The target is a DUF1836 domain-containing protein from Butyrivibrio.

Target sequence: MNNITENFRLPRYKEIPDIGLYLEQTVSYINNILSIIDISITSSMLSNYVKKGYVTHPVRKKYYPDQISYIIFIVIVKQVLSMENISALFSLQKSTYPLSVAYDFFCSKLEKTLSEIYEGNSDFATSPVQFPFEKKIINSVITTTAQIIYLNDCFKNLISDSPIS

Starting nanobody: EVQLVESGGGLVQPGGSLRLSCAASGFTYTDYRDHWVRQAPGKGLEWIGRIDSDGDTYYAPSLKSLVTISRDNSKNTLYLQMNSLRAEDTATYYCVRRYDDDRGELHVHWGQGTTVTVSS

A model of the two together, with the target as the first chain:
């Protein structure tokens, strides 16, 4: 039950490799990070995100932090939002914050919100009234995403073991 | 001609420490980032970390407390210090230099790798 809070950590933007990863290397990198929350991506899914324009094309077949950070976000958040709404969120991010700032906020806030959920704290769900619209949206997305991660973990443990027996 | 040559690999016991070196030649020391990457047998590439030209370091979250990257600019040599080595640290270790040339083109050069085996 508590393994996620101890072992789940998203790479921050400057911790994402910027040496150029080929498609299969990118898939392996992302899946290694996300395996603890039972989320994965295939080469076909990643290629489709590029084909559909959700993620910019790799440079000479190599993926860099600008692609990898968006892919990590998509794979996690598609549990909550349609791809169309994710794309709208990317447009909002580009008009409000640099990618590295927005991505790092997402990572930090998701990890903190997960910890608060596992501790039984429910106050994370409320945004201050004076938050700008873009911050209210991303906080709501993060909260919903964290709850789904938590629920999936709960049901995984119910199926394999009875933590309340 | 750009060359990166790793050294310092070998057999080490669990719990031991090891320092890998990467000698760089054939280019200047401006606007670059040096990386360490490893590949365990039968596994994908694992990024360890980097050191930027200003000396700032960044590490994979899972390795942050176990490794230290440094560079000696006078010797044009990159180092990876690894402590508390475990069997899962057995891998081929590569140094990688990323830079932009004077036309703004991105270049990434890999060394040939040095093998570290952690075994009792």
């Amino acid at each position: 039950m508590n393994n996620i809070t101890e072992n789940f950590r998203l790479p921050r933007y400057k911790e994402i490799p910027d040496i150029g990863l080929y498609l299969e290397q990118t898939v392996s990198y992302i899946n290694n990070i996300l395996s603890i929350i039972d989320i994965s991506i295939t080469s076909s899914m990643l290629s489709n995100y590029v084909k559909k324009g959700y993620v910019t094309h790799p440079v000479r077949k190599k993926y860099y932090p600008d692609q990898i950070s968006y892919i990590i976000f998509i794979v996690i958040v598609k549990q909550v939002l349609s791809m169309e709404n994710i794309s709208a969120l990317f447009s909002l991010q580009k008009s409000t914050y640099p990618l590295s700032v927005a991505y790092d906020f997402f990572c930090s806030k998701l990890e903190k919100t997960l910890s608060e959920i596992y501790e039984g704290n429910s106050d994370f769900a409320t945004s201050p009234v004076q938050f700008p619209f873009e911050k209210k949206i991303i906080n709501s997305v993060i909260t919903t995403t964290a709850q789904i991660i938590y629920l999936n973990d709960c049901f995984k443990n119910l199926i394999s073991d009875s933590p309340i027996s | 001609e750009v060359q990166l040559v790793e050294s310092g690999g070998g057999l080490v016991q669990p719990g031991g420490s090891l320092r890998l070196s990467c000698a760089a030649s054939g280019f200047t020391y401006t606007d670059y980032r040096d990386h360490w990457v490893r590949q365990a047998p039968g596994k994908g590439l694992e990024w360890i970390g980097r050191i930027d030209s200003d000396g700032d370091t960044y590490y994979a979250p899972s390795l942050k407390s176990l490794v230290t990257i440094s560079r000696d600019n006078s010797k044009n040599t990159l180092y990876l210090q690894m402590n508390s080595l475990r069997a899962e640290d057995t891998a081929t270790y590569y140094c990688v230099r990323r830079y932009d040339d004077d036309r703004g083109e991105l270049h990434v050069h890999w060394g040939q790798g040095t093998t570290v085996t952690v075994s009792s």

Every structure and binding effect described here is computed, not measured.

The first design makes the swap Y58W in CDR2 and is less likely to bind, by the model. The binder's Tyr58 rests against target Lys14, whereas with tryptophan the nanobody finds no reliable placement. The larger ring may not fit there, and the starting nanobody remains the incumbent.

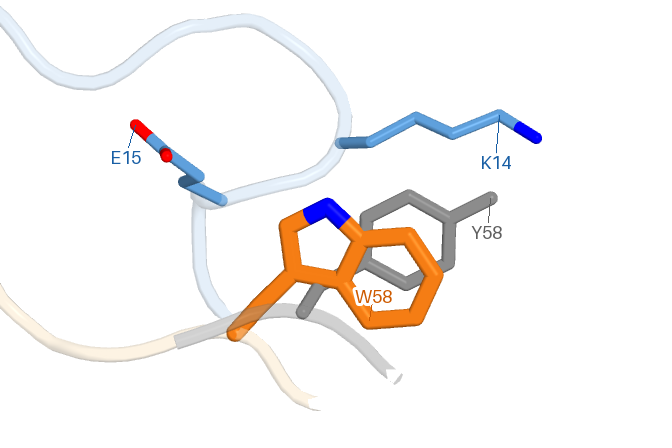
Y58W beside target Lys14 and Glu15, with the old side chain in gray, the new one in orange and target residues in blue. Dashes in these pictures mark polar contacts in a single prediction; the text goes by what most predictions agree on, which may be fewer bonds.

V108I, in CDR3, gives a predicted loss. Binder Val108 is one of several side chains gathered around target Ile19. Isoleucine keeps the hydrophobic character, yet the modelled complex becomes uncertain, which suggests there is little room for an extra carbon.

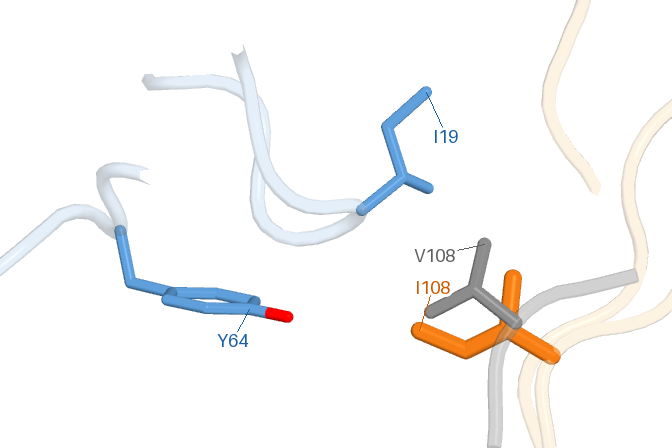
V108I with target Ile19 and Tyr64.

With L106P, also in CDR3, the model rates binding more likely. Binder Leu106 lies against target Tyr64, while the proline has no lasting contact with the target, so the contacts do not explain the gain. Proline restricts the backbone and may hold the loop in a useful shape. This design becomes the incumbent.

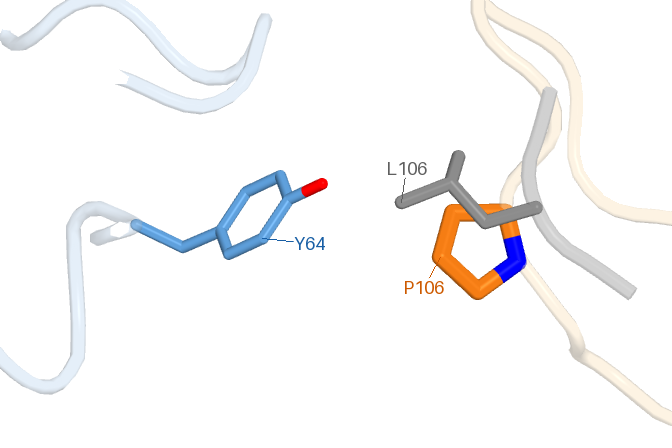
L106P near target Tyr64.

Y58K/E105D brings a large predicted loss. In the incumbent, Tyr58 lies against target Lys14 and Glu15, and CDR3 Glu105 forms a salt bridge with target Arg60. The variant cannot be placed with confidence. Lysine could repel target Lys14, and the shorter aspartate could fall short of Arg60, but the two effects cannot be separated.

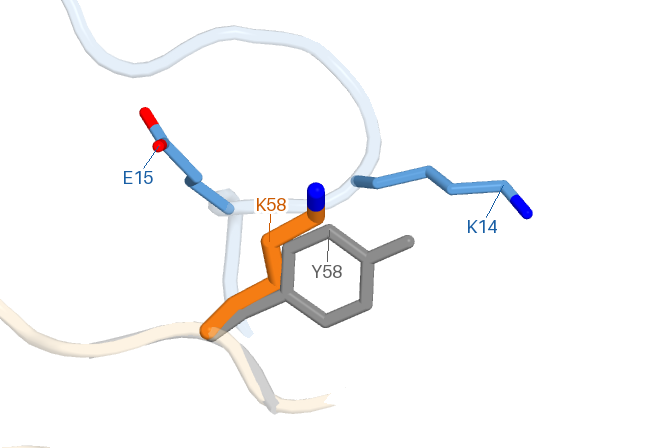
Y58K, laid onto the earlier design's pose, with target Lys14 and Glu15.

The design carrying H35I/R50Q is far less likely to bind, by the model. Binder His35, in CDR1, hydrogen-bonds to target Asp18 and touches Ile19, while binder Arg50, in CDR2, hydrogen-bonds to the backbone of target Lys14. No dependable binding mode emerges after the swaps. Isoleucine's side chain cannot hydrogen-bond, and glutamine is shorter than arginine and uncharged, so either could disturb this polar patch.

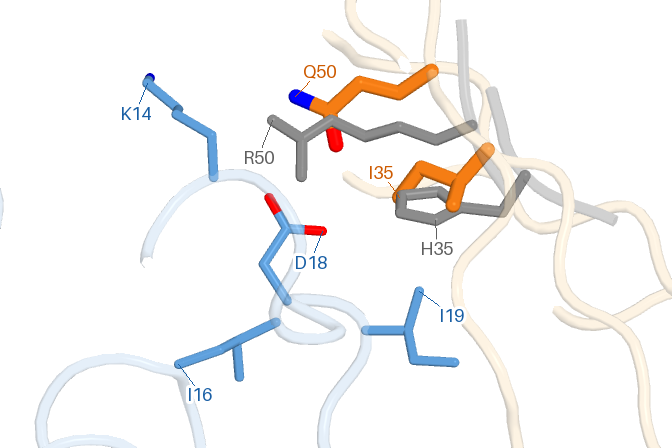
H35I/R50Q among target Lys14, Ile16, Asp18 and Ile19.

A large predicted loss follows H35L/E105W. The swaps remove the histidine that bonds to target Asp18 and the glutamate that pairs with target Arg60, and the model no longer settles on a complex. Putting hydrophobic side chains opposite two charged residues is a plausible cause, though either swap could dominate.

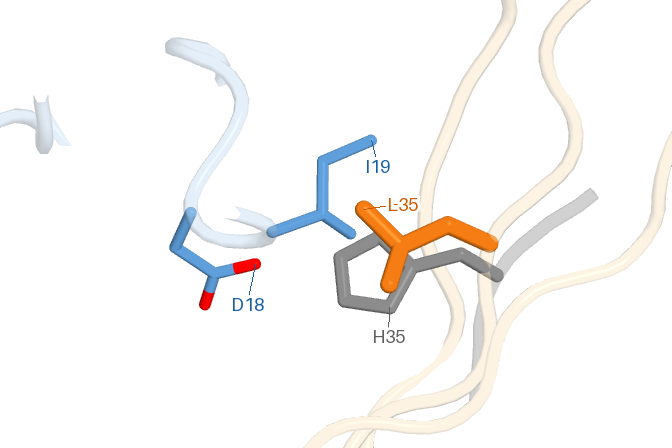
H35L next to target Asp18 and Ile19.

D52E, in CDR2, leaves predicted binding about unchanged. Binder Asp52 has no persistent partner on the target, and the longer glutamate only grazes target Lys14. The charges are complementary, but so light a touch apparently adds little. The incumbent keeps Asp52.

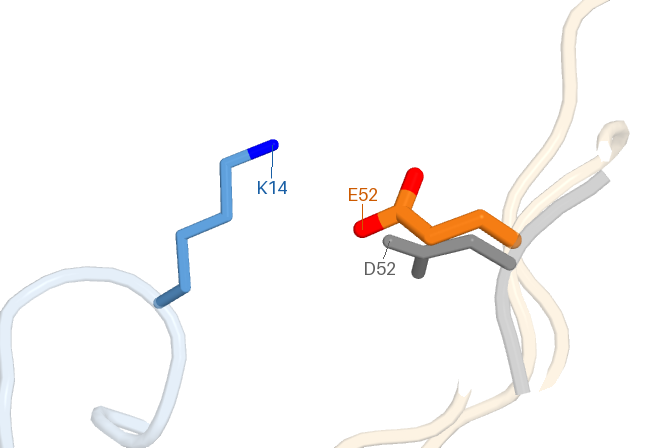
D52E and target Lys14.

H35L/R98L makes the nanobody much less likely to bind in the model. Both original residues engage target Asp18: His35 hydrogen-bonds to it, and Arg98 of CDR3 lies along it and bonds to its backbone. With two leucines, the binding position is unresolved. Neither new side chain can donate a hydrogen bond, which probably leaves Asp18 poorly accommodated.

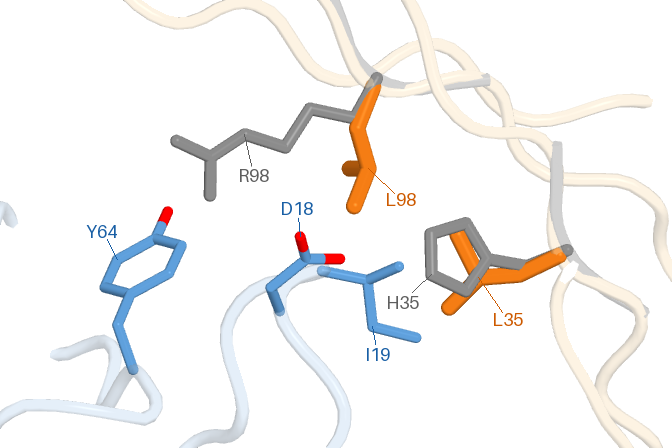
H35L/R98L, superimposed on the earlier design's pose, with target Asp18, Ile19 and Tyr64.

H35N/R50N yields a predicted gain. Binder Asn35 keeps the contact with target Ile19 but gives up histidine's hydrogen bond to Asp18. Binder Asn50 now bonds to Asp18, in place of arginine's bond to the target Lys14 backbone.

Elsewhere, binder Trp47 reaches target Ile19 and the binder's Pro106 backbone hydrogen-bonds to target Arg60, although binder Arg33 comes near the like charge of target Lys14. The smaller polar residues may let the surfaces settle together while still giving Asp18 a partner. Neither swap can be credited alone, and both join L106P in the new incumbent.

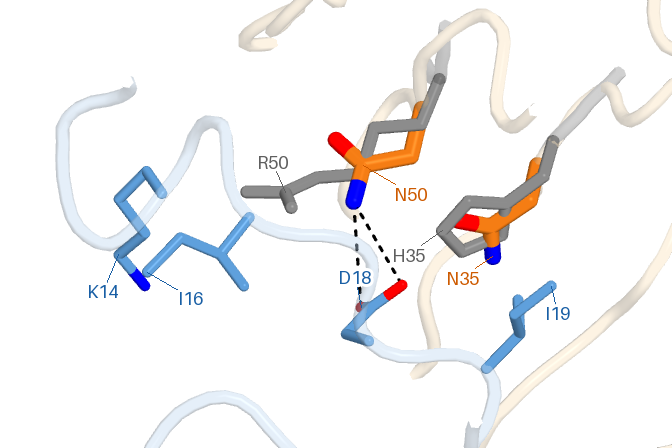
H35N/R50N with target Lys14, Ile16, Asp18 and Ile19.

For Y58W/P106M, the result is a large predicted loss. The incumbent's Tyr58 meets target Lys14, and its Pro106 now sits against target Tyr64 as well as bonding to Arg60. The variant has no trustworthy pose. Tryptophan was already unfavorable alone, and methionine may add to the cost by loosening CDR3.

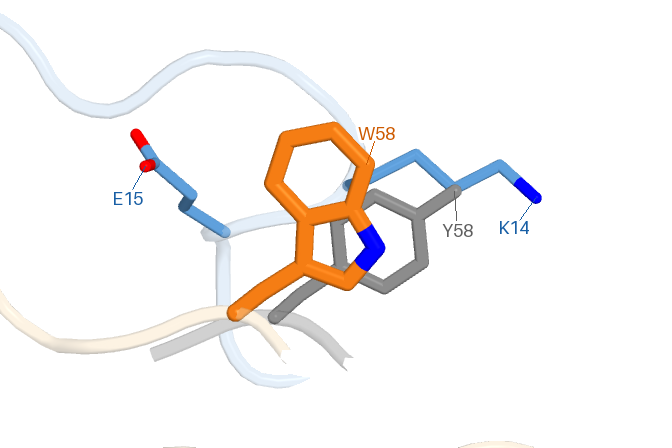
Y58W near target Lys14 and Glu15.

By the model, Y58E/E105D is less likely to bind. Binder Glu58 still touches target Lys14, as the tyrosine did, but puts a negative charge near target Glu15. Binder Asp105 loses the salt bridge to target Arg60. The binder's Asn50 also lets go of Asp18 and its Trp47 of Ile19, while its Val108 gains target Tyr64 and its Arg33 moves clear of Lys14. Repulsion at 58 and shorter reach at 105 could both contribute.

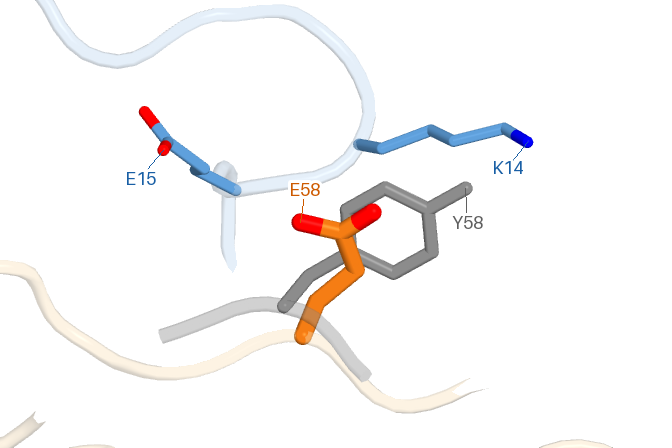
Y58E alongside target Lys14 and Glu15.

D100E/P106L, both in CDR3, produces a large predicted loss. Binder position 100 makes no stable target contact with either side chain. Leu106 still rests on target Tyr64 but lacks proline's backbone hydrogen bond to Arg60, and binder Trp47 parts from target Ile19. This points to the loss of proline, in line with the earlier single swap, though an effect of Glu100 is not excluded.

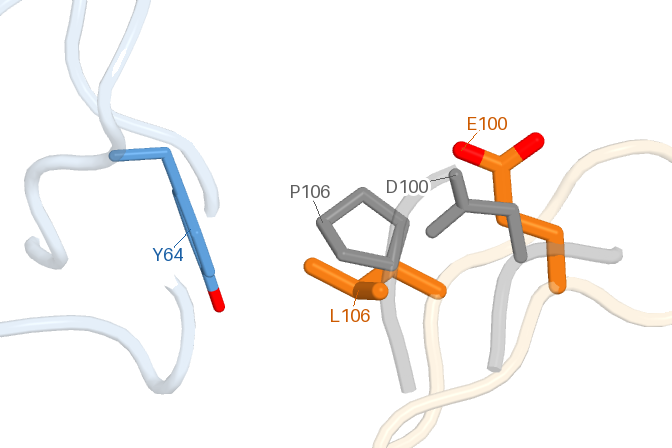
D100E/P106L with target Tyr64.

N50R/D52E is more likely to bind, by the model. Where Asn50 offered target Asp18 a hydrogen bond, the restored Arg50 lies against it, forms a salt bridge with it and bonds to the target Lys14 backbone. Binder Glu52 makes a salt bridge with Lys14 that Asp52 did not. Like-charge encounters of binder Arg33 with target Lys14 and binder Lys64 with target Arg9 disappear. Binder Pro61 gains target Glu15, while binder Trp47 loses Ile19.

D52E was neutral on its own earlier, so any benefit from it may depend on its neighbors, including Asn35. This design takes over as the incumbent.

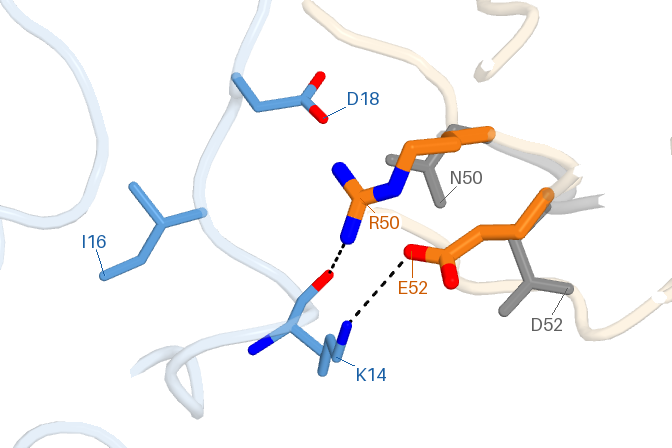
N50R/D52E among target Lys14, Ile16 and Asp18.

Y58E alone registers as a predicted loss. Like tyrosine, the glutamate lies against target Lys14, but it again sits close to target Glu15, and binder Glu52 loses its salt bridge to Lys14. Another acid here seems to disturb the existing charge pairing.

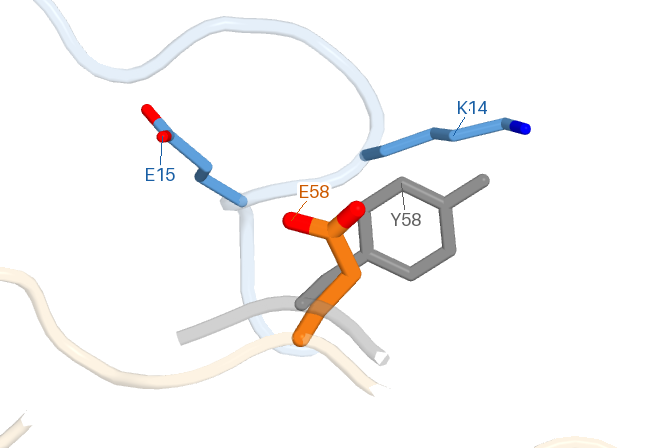
Y58E with target Lys14 and Glu15.

With N35H/P106L, the model finds binding far less likely. The incumbent's Asn35 touches target Ile19, and its Pro106 nestles against target Val59 and Tyr64 while bonding through its backbone to Arg60. Returning both to their starting residues leaves no convincing complex. This suggests that at least one of them matters greatly, without showing how the effect divides.

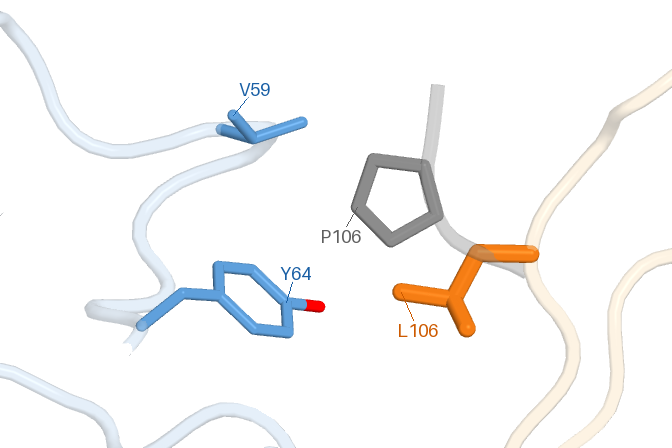
P106L beside target Val59 and Tyr64.

The best design overall is the last incumbent, which carries H35N/D52E/L106P, with position 50 back at its original arginine. By the model it is far more likely to bind than the starting nanobody, and its interface is predicted with confidence.

Final sequence: EVQLVESGGGLVQPGGSLRLSCAASGFTYTDYRDNWVRQAPGKGLEWIGRIESDGDTYYAPSLKSLVTISRDNSKNTLYLQMNSLRAEDTATYYCVRRYDDDRGEPHVHWGQGTTVTVSS

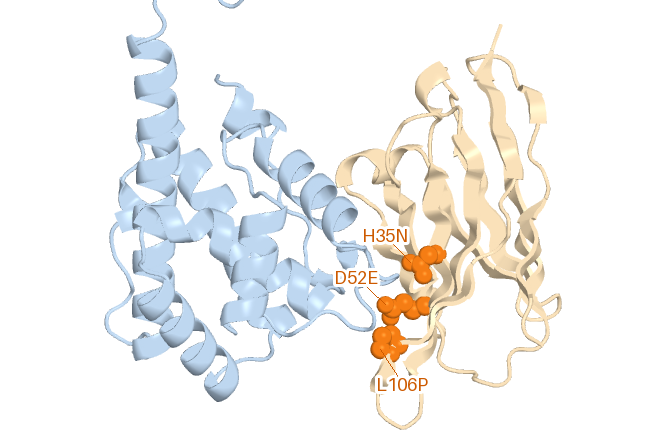
The whole final complex, with the target in pale blue, the binder in pale orange and the side chains changed by H35N/D52E/L106P as orange spheres.

The predictions favor a binder that meets target Asp18 with positive charge and hydrogen-bond donors, and the neighboring Ile19 with a snug, mostly hydrophobic surface. Binder Arg33 and Arg50 form salt bridges with Asp18, and Arg98 bonds to its backbone. Binder Asn35, Val96, Val108 and Trp110 surround Ile19, and the best designs have the small, polar asparagine at 35.

Target Lys14 appears best served by glutamate at binder position 52 and tyrosine at 58. Proline is favored at 106, where it meets target Val59, Arg60 and Tyr64. The binder's framework contributes too, with Trp47 against target Glu15 and Pro17, and Pro61 against target Arg9 and Glu15.

Single swaps argue against tryptophan or glutamate at 58 and isoleucine at 108. With less certainty, because they come from paired swaps, the predictions also discourage hydrophobic replacements around target Asp18, lysine at binder position 58, and aspartate or tryptophan at 105. Every design that gives up Pro106 shows a large predicted loss.